Scientist: The target is a bacterial DUF1820 domain-containing protein.

Target sequence: MSLKKTYKVIFYNNEDIYEIYASHVYPSELYGFIEVEQLLFGEKSQLLVDPSEERLKNEFTGVKRTYIPMNAIVRIDEVEQEGTPKISGSRSSVASFPSGGRPDKS

Starting minibinder: HARRRYGYSRAQQYRIARVMFQLARIHGLAGTPEFERARELFIRAEANGEDAEEVIDILQRAAERAR

Structure prediction before any mutation:
Amino acid sequence: MSLKKTYKVIFYNNEDIYEIYASHVYPSELYGFIEVEQLLFGEKSQLLVDPSEERLKNEFTGVKRTYIPMNAIVRIDEVEQEGTPKISGSRSSVASFPSGGRPDKS
Amino acid sequence: HARRRYGYSRAQQYRIARVMFQLARIHGLAGTPEFERARELFIRAEANGEDAEEVIDILQRAAERAR
């Protein structure tokens, strides 16, 4: 049996919620950041293409290592299997979301 | 505030500490003396409204030793 370690990293980026998968995560020497390496994206042989997965894959093309502020981290899980990377827009969920989510811009 | 780093608020430090504990568990440090001391200090810091700079430093040093 192989003992492959896969981590699910969920974080806020520009009012969106990113979910990515990687095989290596650790605290950075850059205070307050994690480093995420060996990002895992599904191959393009899938019959159903998820637009947000494609956008994420394109955004991280050529990225060997990315630095994520720890204050943006929602959670990090060690998971048994790689899932589907995705972007979920917290702003795009409901325009009529009524309370307090809109601070003054001034 | 000799221990305040990079201008992080207390709430931001607590979030950093929680992520640091998660990473320490991922790397097999749970149950070590340094981990348990950091955990006790963090519980006390949150209860007393204190910063988490020492907790973060302990976990950072432990992570560096484990590399």
């Amino acid at each position: 049996m192989s003992l492959k370690k896969t981590y699910k990293v969920i974080f806020y980026n520009n009012e969106d919620i990113y979910e990515i998968y990687a095989s290596h995560v650790y605290p950075s020497e850059l205070y307050g950041f994690i480093e995420v390496e060996q990002l895992l994206f599904g191959e393009k042989s899938q019959l159903l293409v998820d637009p947000s997965e494609e956008r994420l894959k394109n955004e991280f093309t050529g990225v060997k290592r990315t630095y994520i502020p720890m204050n943006a981290i929602v959670r990090i899980d060690e998971v048994e299997q790689e899932g589907t990377p995705k972007i979920s827009g917290s702003r795009s969920s409901v325009a009529s979301f009524p309370s307090g989510g809109r601070p003054d811009k001034s | 505030h000799a221990r305040r780093r990079y201008g992080y608020s207390r709430a931001q430090q607590y979030r950093i500490a929680r992520v640091m504990f998660q990473l320490a568990r991922i790397h097999g440090l749970a149950g070590t003396p340094e981990f348990e001391r950091a955990r006790e200090l963090f519980i006390r810091a949150e209860a007393n409204g204190e910063d988490a700079e020492e907790v973060i430093d302990i976990l950072q040093r432990a992570a560096e030793r484990a590399r």

All structures and binding effects here are predictions from modelled interfaces, not measurements.

The first round is H1Q. The binder's His1 sits in a loop, with no lasting target contact. What happens?

Colleague: Predicted affinity is essentially unchanged. Gln1 makes no lasting contact either, so the starting design remains the template, the best so far.

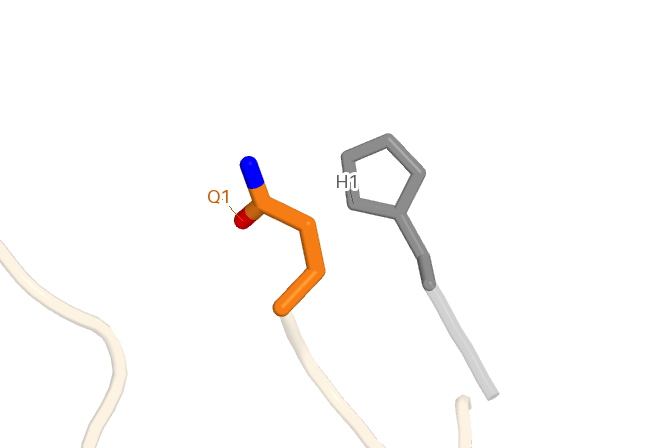
H1Q, with the old binder laid onto the new pose; close-ups show old side chains in gray, new ones in orange and target residues in blue, though none is near enough here. These views use one predicted model apiece and draw its polar contacts as dashes; the description keeps to bonds found in a majority of the models.

Scientist: In the binder's third helix, Gln60 hydrogen-bonds to the backbone of target Ser28. What about Q60N?

Colleague: The modelled interaction gets weaker. Asn60 only grazes Ser28. It keeps the amide but is one carbon shorter, probably too short for that bond.

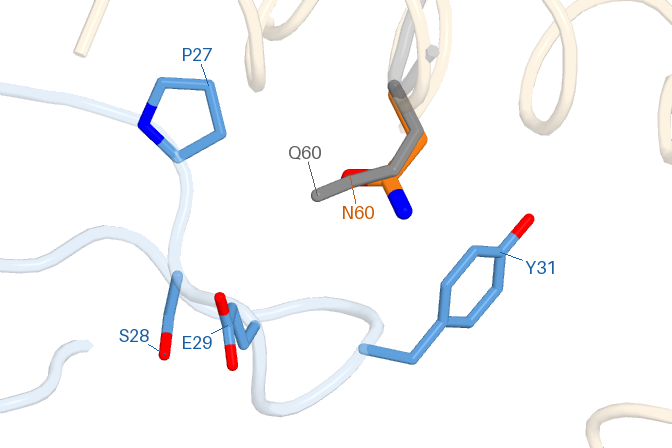
Q60N with target Pro27, Ser28, Glu29 and Tyr31.

Scientist: R67K replaces the binder's last residue, a loop arginine with no steady hold on the target.

Colleague: Predicted affinity stays about level. Lys67 rests against target Tyr26, but the contact brings no clear benefit, and the template keeps arginine.

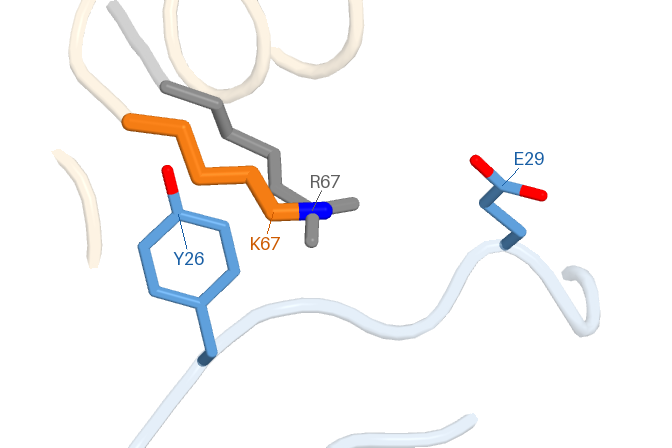
R67K with target Tyr26 and Glu29.

Scientist: Leu23, in the binder's first helix, nestles against target Pro27 and Ile76. How does L23N fare?

Colleague: It is predicted to diminish binding sharply. The complex no longer has a reliable pose. Burying a polar amide against those nonpolar residues would probably cost it its bonds to water with little in return.

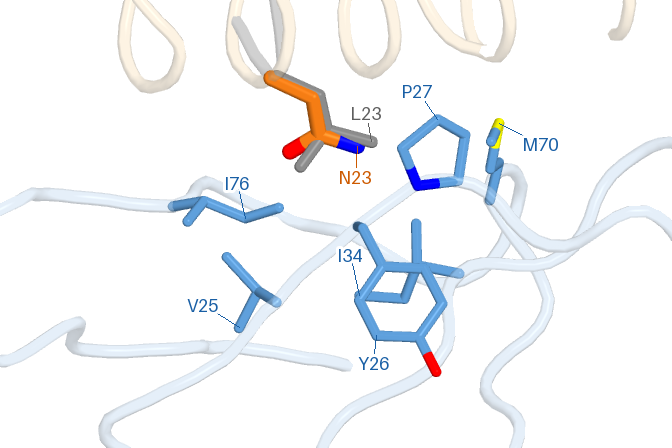
L23N laid onto the earlier pose, with target Val25, Tyr26, Pro27, Ile34, Met70 and Ile76.

Scientist: Earlier in that helix, Gln12 lies against target Asn71. What does Q12T do?

Colleague: Predicted affinity falls. Thr12 still touches Asn71, so contact alone doesn't explain it. A short, branched side chain may suit both the helix and this neighbor less well.

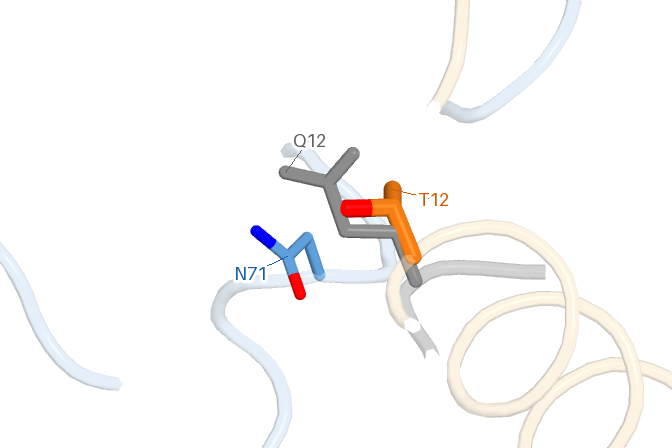
Q12T with target Asn71.

Scientist: And V19T? Binder Val19, also in the first helix, leans on target Met70 and Ile73.

Colleague: The modelled interaction weakens. Thr19 keeps those contacts and adds a hydrogen bond to the Met70 backbone, while binder His27 stops resting on target Tyr26. The bond apparently doesn't repay putting a hydroxyl in a greasy spot.

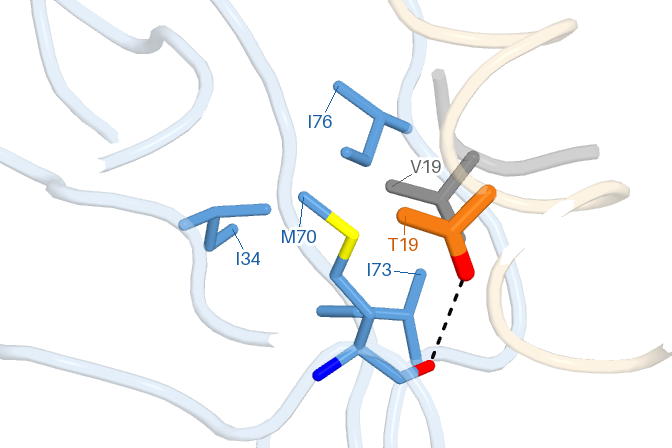
V19T with target Ile34, Met70, Ile73 and Ile76.

Scientist: Tyr8, in the binder's opening loop, sits against target Tyr31. What comes of Y8L?

Colleague: Predicted affinity falls steeply, and no dependable pose emerges. Leucine is hydrophobic, but may be a poor stand-in for a flat ring with a polar tip.

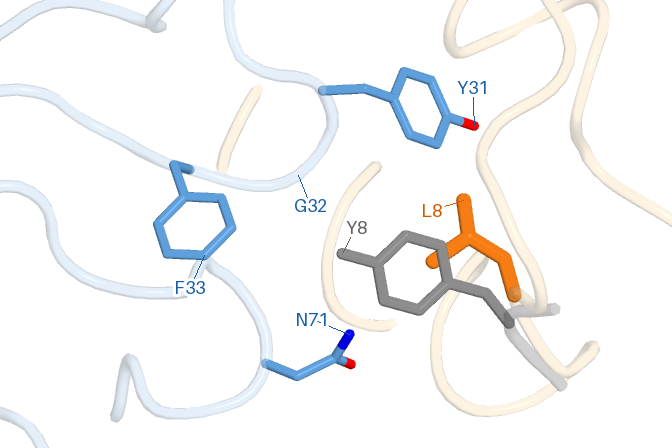
Y8L laid onto the earlier pose, with target Tyr31, Gly32, Phe33 and Asn71.

Scientist: Y8H puts a different ring in place of that tyrosine beside target Tyr31.

Colleague: That is predicted to diminish binding, though less than leucine. His8 still meets Tyr31, so the smaller ring perhaps preserves only part of tyrosine's fit. The template is still the starting design.

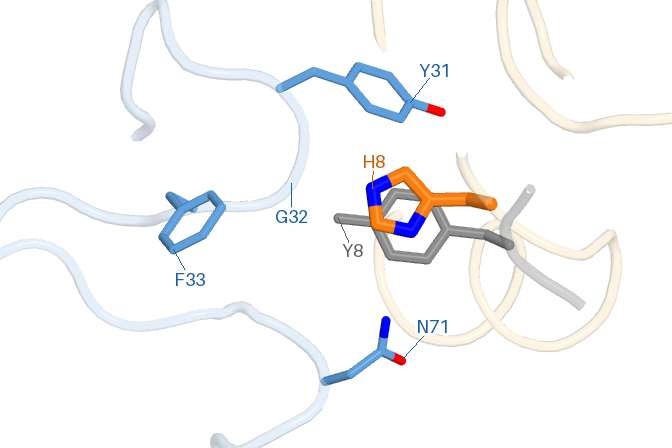
Y8H with target Tyr31, Gly32, Phe33 and Asn71.

Scientist: Ala63, in the binder's third helix, touches target Pro27. What about A63I?

Colleague: The modelled interaction gets stronger. Ile63 reaches target Tyr26 as well as Pro27, and binder Gln60 now also meets Pro27. The larger side chain probably covers nonpolar surface that alanine leaves open. A63I enters the template.

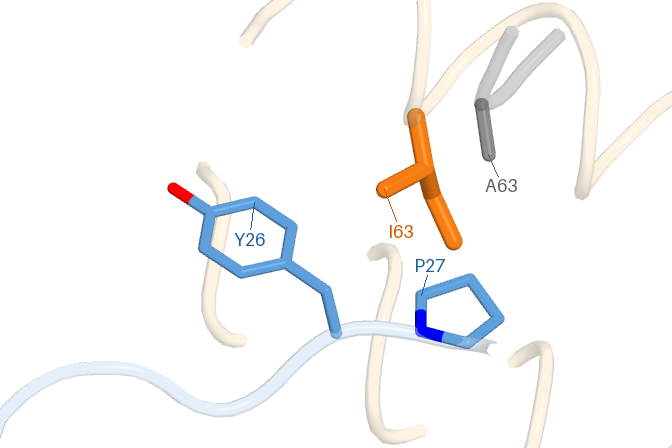
A63I with target Tyr26 and Pro27.

Scientist: In this template, binder Arg67 rests on target Tyr26. How does R67K fare here?

Colleague: This time predicted affinity falls. Lys67 just brushes Tyr26, and binder Arg15 loses contact with target Asn71. Arginine's flat, charged end may lie well against the ring, giving the replacement something to lose that it lacked before.

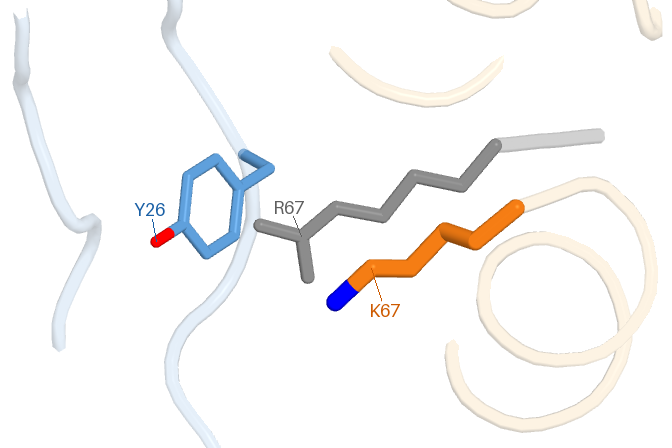
R67K with target Tyr26.

Scientist: Back at binder Gln12, which contacts target Asn71, what does Q12S do?

Colleague: The modelled interaction gets weaker. Ser12 hardly reaches Asn71, and binder Arg15 also comes away from it. Serine is probably too small to fill the space.

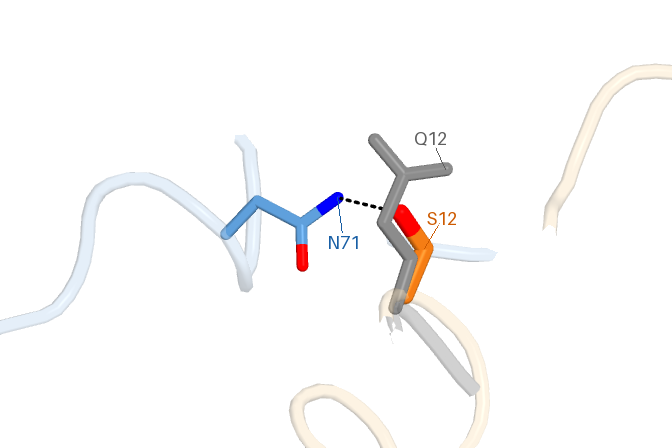
Q12S with target Asn71.

Scientist: Q12H replaces the same glutamine facing target Asn71 with a polar ring.

Colleague: It is predicted to diminish binding. His12 only skims Asn71. Binder Ile16 picks up target Tyr31, while binder Gln60 leaves target Pro27. Size and polarity alone don't seem sufficient at position 12.

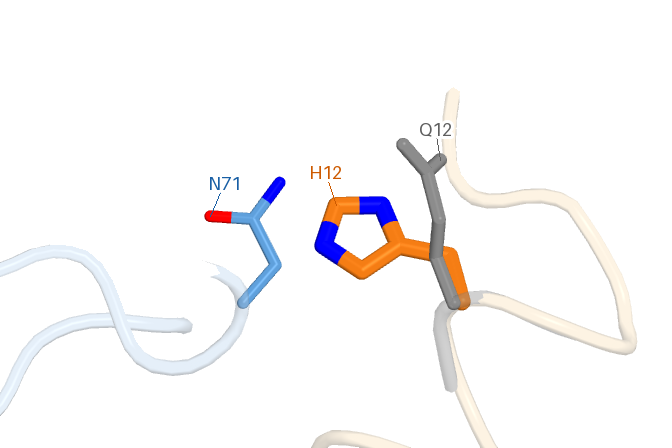
Q12H with target Asn71.

Scientist: And Q12N, with a shorter amide next to target Asn71?

Colleague: Predicted affinity holds about steady. Asn12 hydrogen-bonds to Asn71, binder Gln22 gains contact with target Arg75, and binder Gln60 slips off target Pro27. Of these replacements only asparagine matches glutamine, suggesting that the amide matters. The template keeps Gln12.

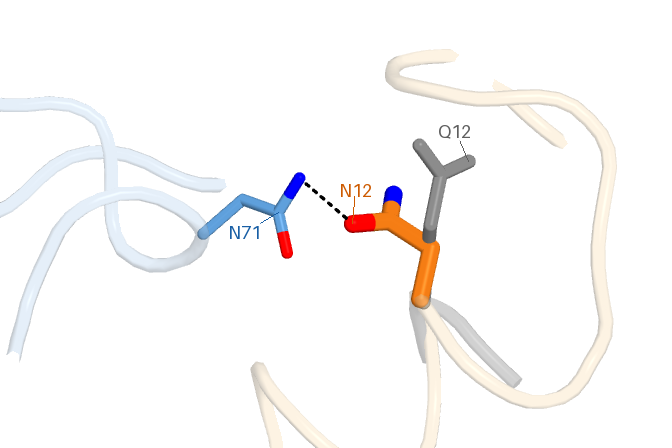
Q12N with target Asn71.

Scientist: Binder Tyr8 now touches target Tyr31 and Gly32, and hydrogen-bonds to the Tyr31 backbone. What happens with Y8R?

Colleague: The modelled interaction is about as strong as before. Arg8 only lightly touches target Tyr31 and Asn71. Binder Ile16 gains Tyr31, while binder Arg15 loses Asn71 and Gln60 loses target Pro27. These contacts don't explain why arginine is tolerated. Tyr8 stays.

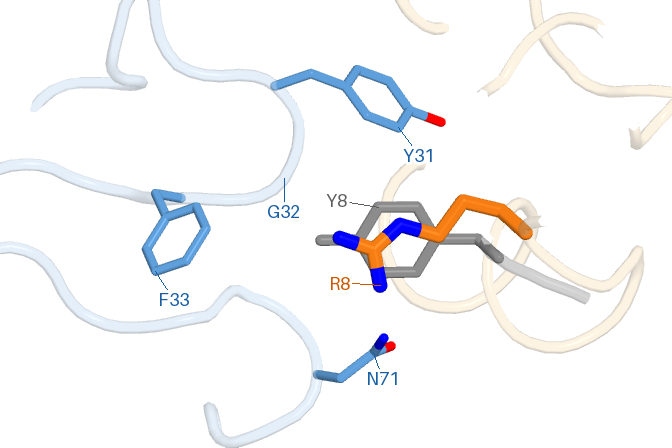
Y8R with target Tyr31, Gly32, Phe33 and Asn71.

Scientist: His27, in the binder's first helix, hydrogen-bonds to the backbone of target Val25 and lies against target Tyr26. What about H27L?

Colleague: Predicted affinity drops a long way, leaving no trustworthy pose. Leucine's side chain cannot hydrogen-bond, so a likely anchor to the target's strand is gone.

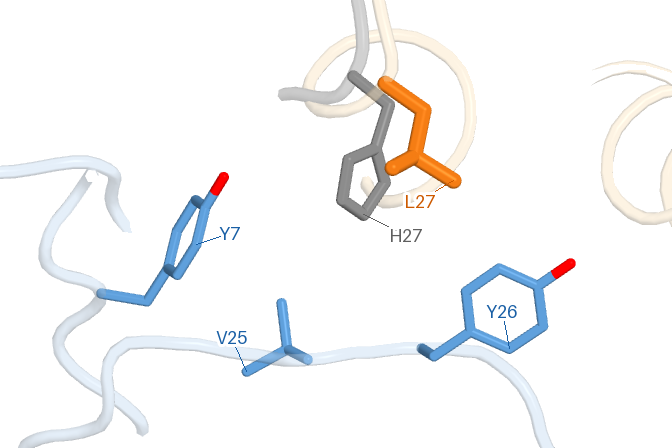
H27L with target Tyr7, Val25 and Tyr26.

Scientist: R15N changes a residue in the same helix, where the arginine lies against target Asn71.

Colleague: It is predicted to boost binding. Asn15 hydrogen-bonds to Asn71, and a backbone hydrogen bond also appears between binder Gln12 and Asn71, although binder Gln60 loses target Pro27. A compact amide probably pairs with Asn71 more neatly than a long, flexible arginine. R15N joins A63I in the template.

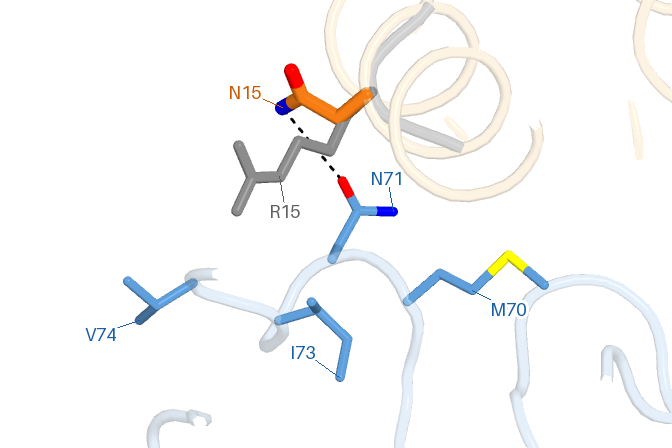
R15N with target Met70, Asn71, Ile73 and Val74.

Scientist: Binder His27 still holds the target's Val25 backbone and Tyr26. What does H27L do on this template?

Colleague: The modelled interaction again gets much weaker. Leu27 has no persistent target contact. Binder Ile26 gains target Ile76, but binder Gln60 loses its bond to the target's Ser28 backbone. The gain around Asn71 apparently cannot make up for the missing histidine.

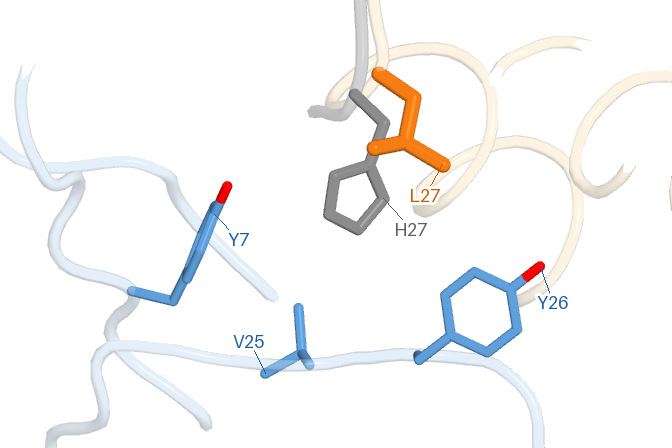
H27L with target Tyr7, Val25 and Tyr26.

Scientist: Arg5, in the binder's opening loop, touches target Tyr31. How does R5Q turn out?

Colleague: Predicted affinity rises, although Gln5 itself makes no steady contact. Binder Ile16 gains target Tyr31, Leu23 gains target Val25, and Ile26 gains target Ile76, while binder Gln60 gives up its bond to target Ser28. The benefit may be indirect, with the first helix seating better once the arginine is gone. R5Q goes into the template.

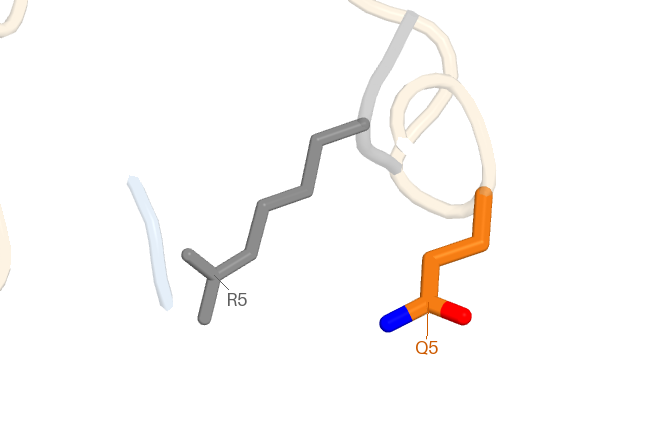
R5Q, with the old binder laid onto the new pose and no target residue close enough to draw.

Scientist: Binder Tyr8 still lies against target Tyr31 and bonds to its backbone. What about Y8W?

Colleague: It is predicted to diminish binding greatly. Trp8 touches target Tyr31 and Gly32 but lacks the hydrogen bond. Binder Gln12 also loses its backbone bond to target Asn71, Ile16 loses Tyr31, and Leu23 loses target Ile34. The bulkier ring may nudge the first helix out of place, and the template keeps tyrosine.

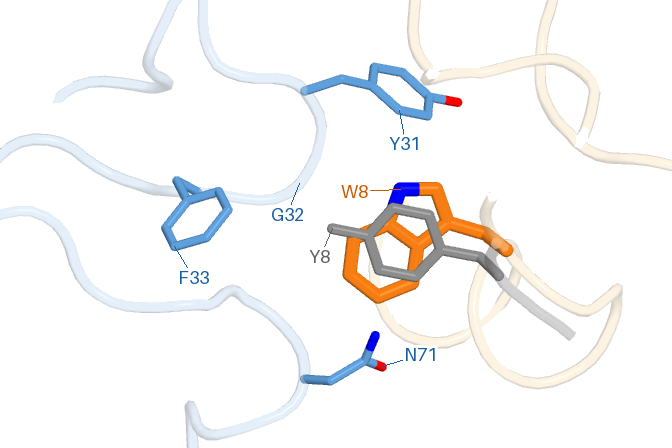
Y8W with target Tyr31, Gly32, Phe33 and Asn71.

Scientist: Which design comes out best overall?

Colleague: The one carrying R5Q+R15N+A63I. Its predicted affinity is far above that of the starting design, and its interface is modelled with confidence.

Final sequence: HARRQYGYSRAQQYNIARVMFQLARIHGLAGTPEFERARELFIRAEANGEDAEEVIDILQRAIERAR

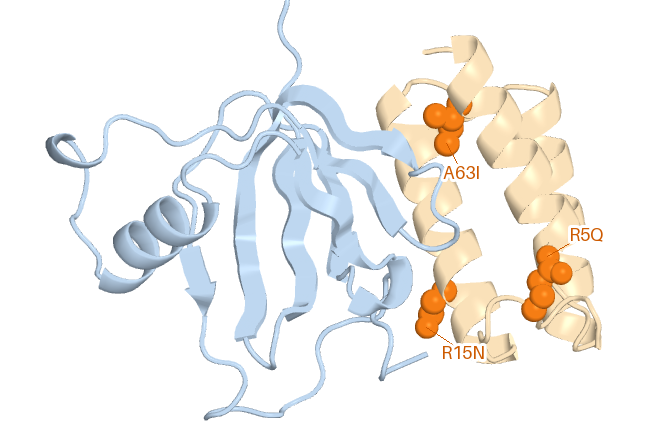
The whole final complex, with the target in pale blue, the binder in pale orange and side chains that differ from the start as orange spheres.

Scientist: So what does this target want from a binder?

Colleague: The predictions favor a nonpolar center with well-placed hydrogen bonds around it. Binder Ile16, Val19, Met20, Leu23 and Ile26 cover a target surface that includes Val25, Pro27, Ile34, Met70, Ile73 and Ile76. Of those binder positions only 19 and 23 are varied, and both do worse with a polar replacement. At binder position 63, isoleucine is favored over alanine against target Tyr26 and Pro27, with Arg67 preferred to lysine alongside it.

Around that center, the predictions favor amides at binder positions 12 and 15, facing target Asn71, and histidine at 27, bonded to the target's Val25 backbone. Binder Gln22 bonds to the target's Ile76 backbone, though it is never varied. Tyrosine suits binder position 8 beside target Tyr31, with arginine about level, and glutamine is favored over arginine at 5.

On the binder, they argue against leucine at 27, leucine, histidine or tryptophan at 8, and serine, threonine or histidine at 12. Shortening Gln60 is also unfavorable in the starting design, though the final one does without its hydrogen bond. An added hydrogen bond is no guarantee either: the one at position 15 comes with a predicted gain, and the one in the nonpolar center at 19 with a predicted loss.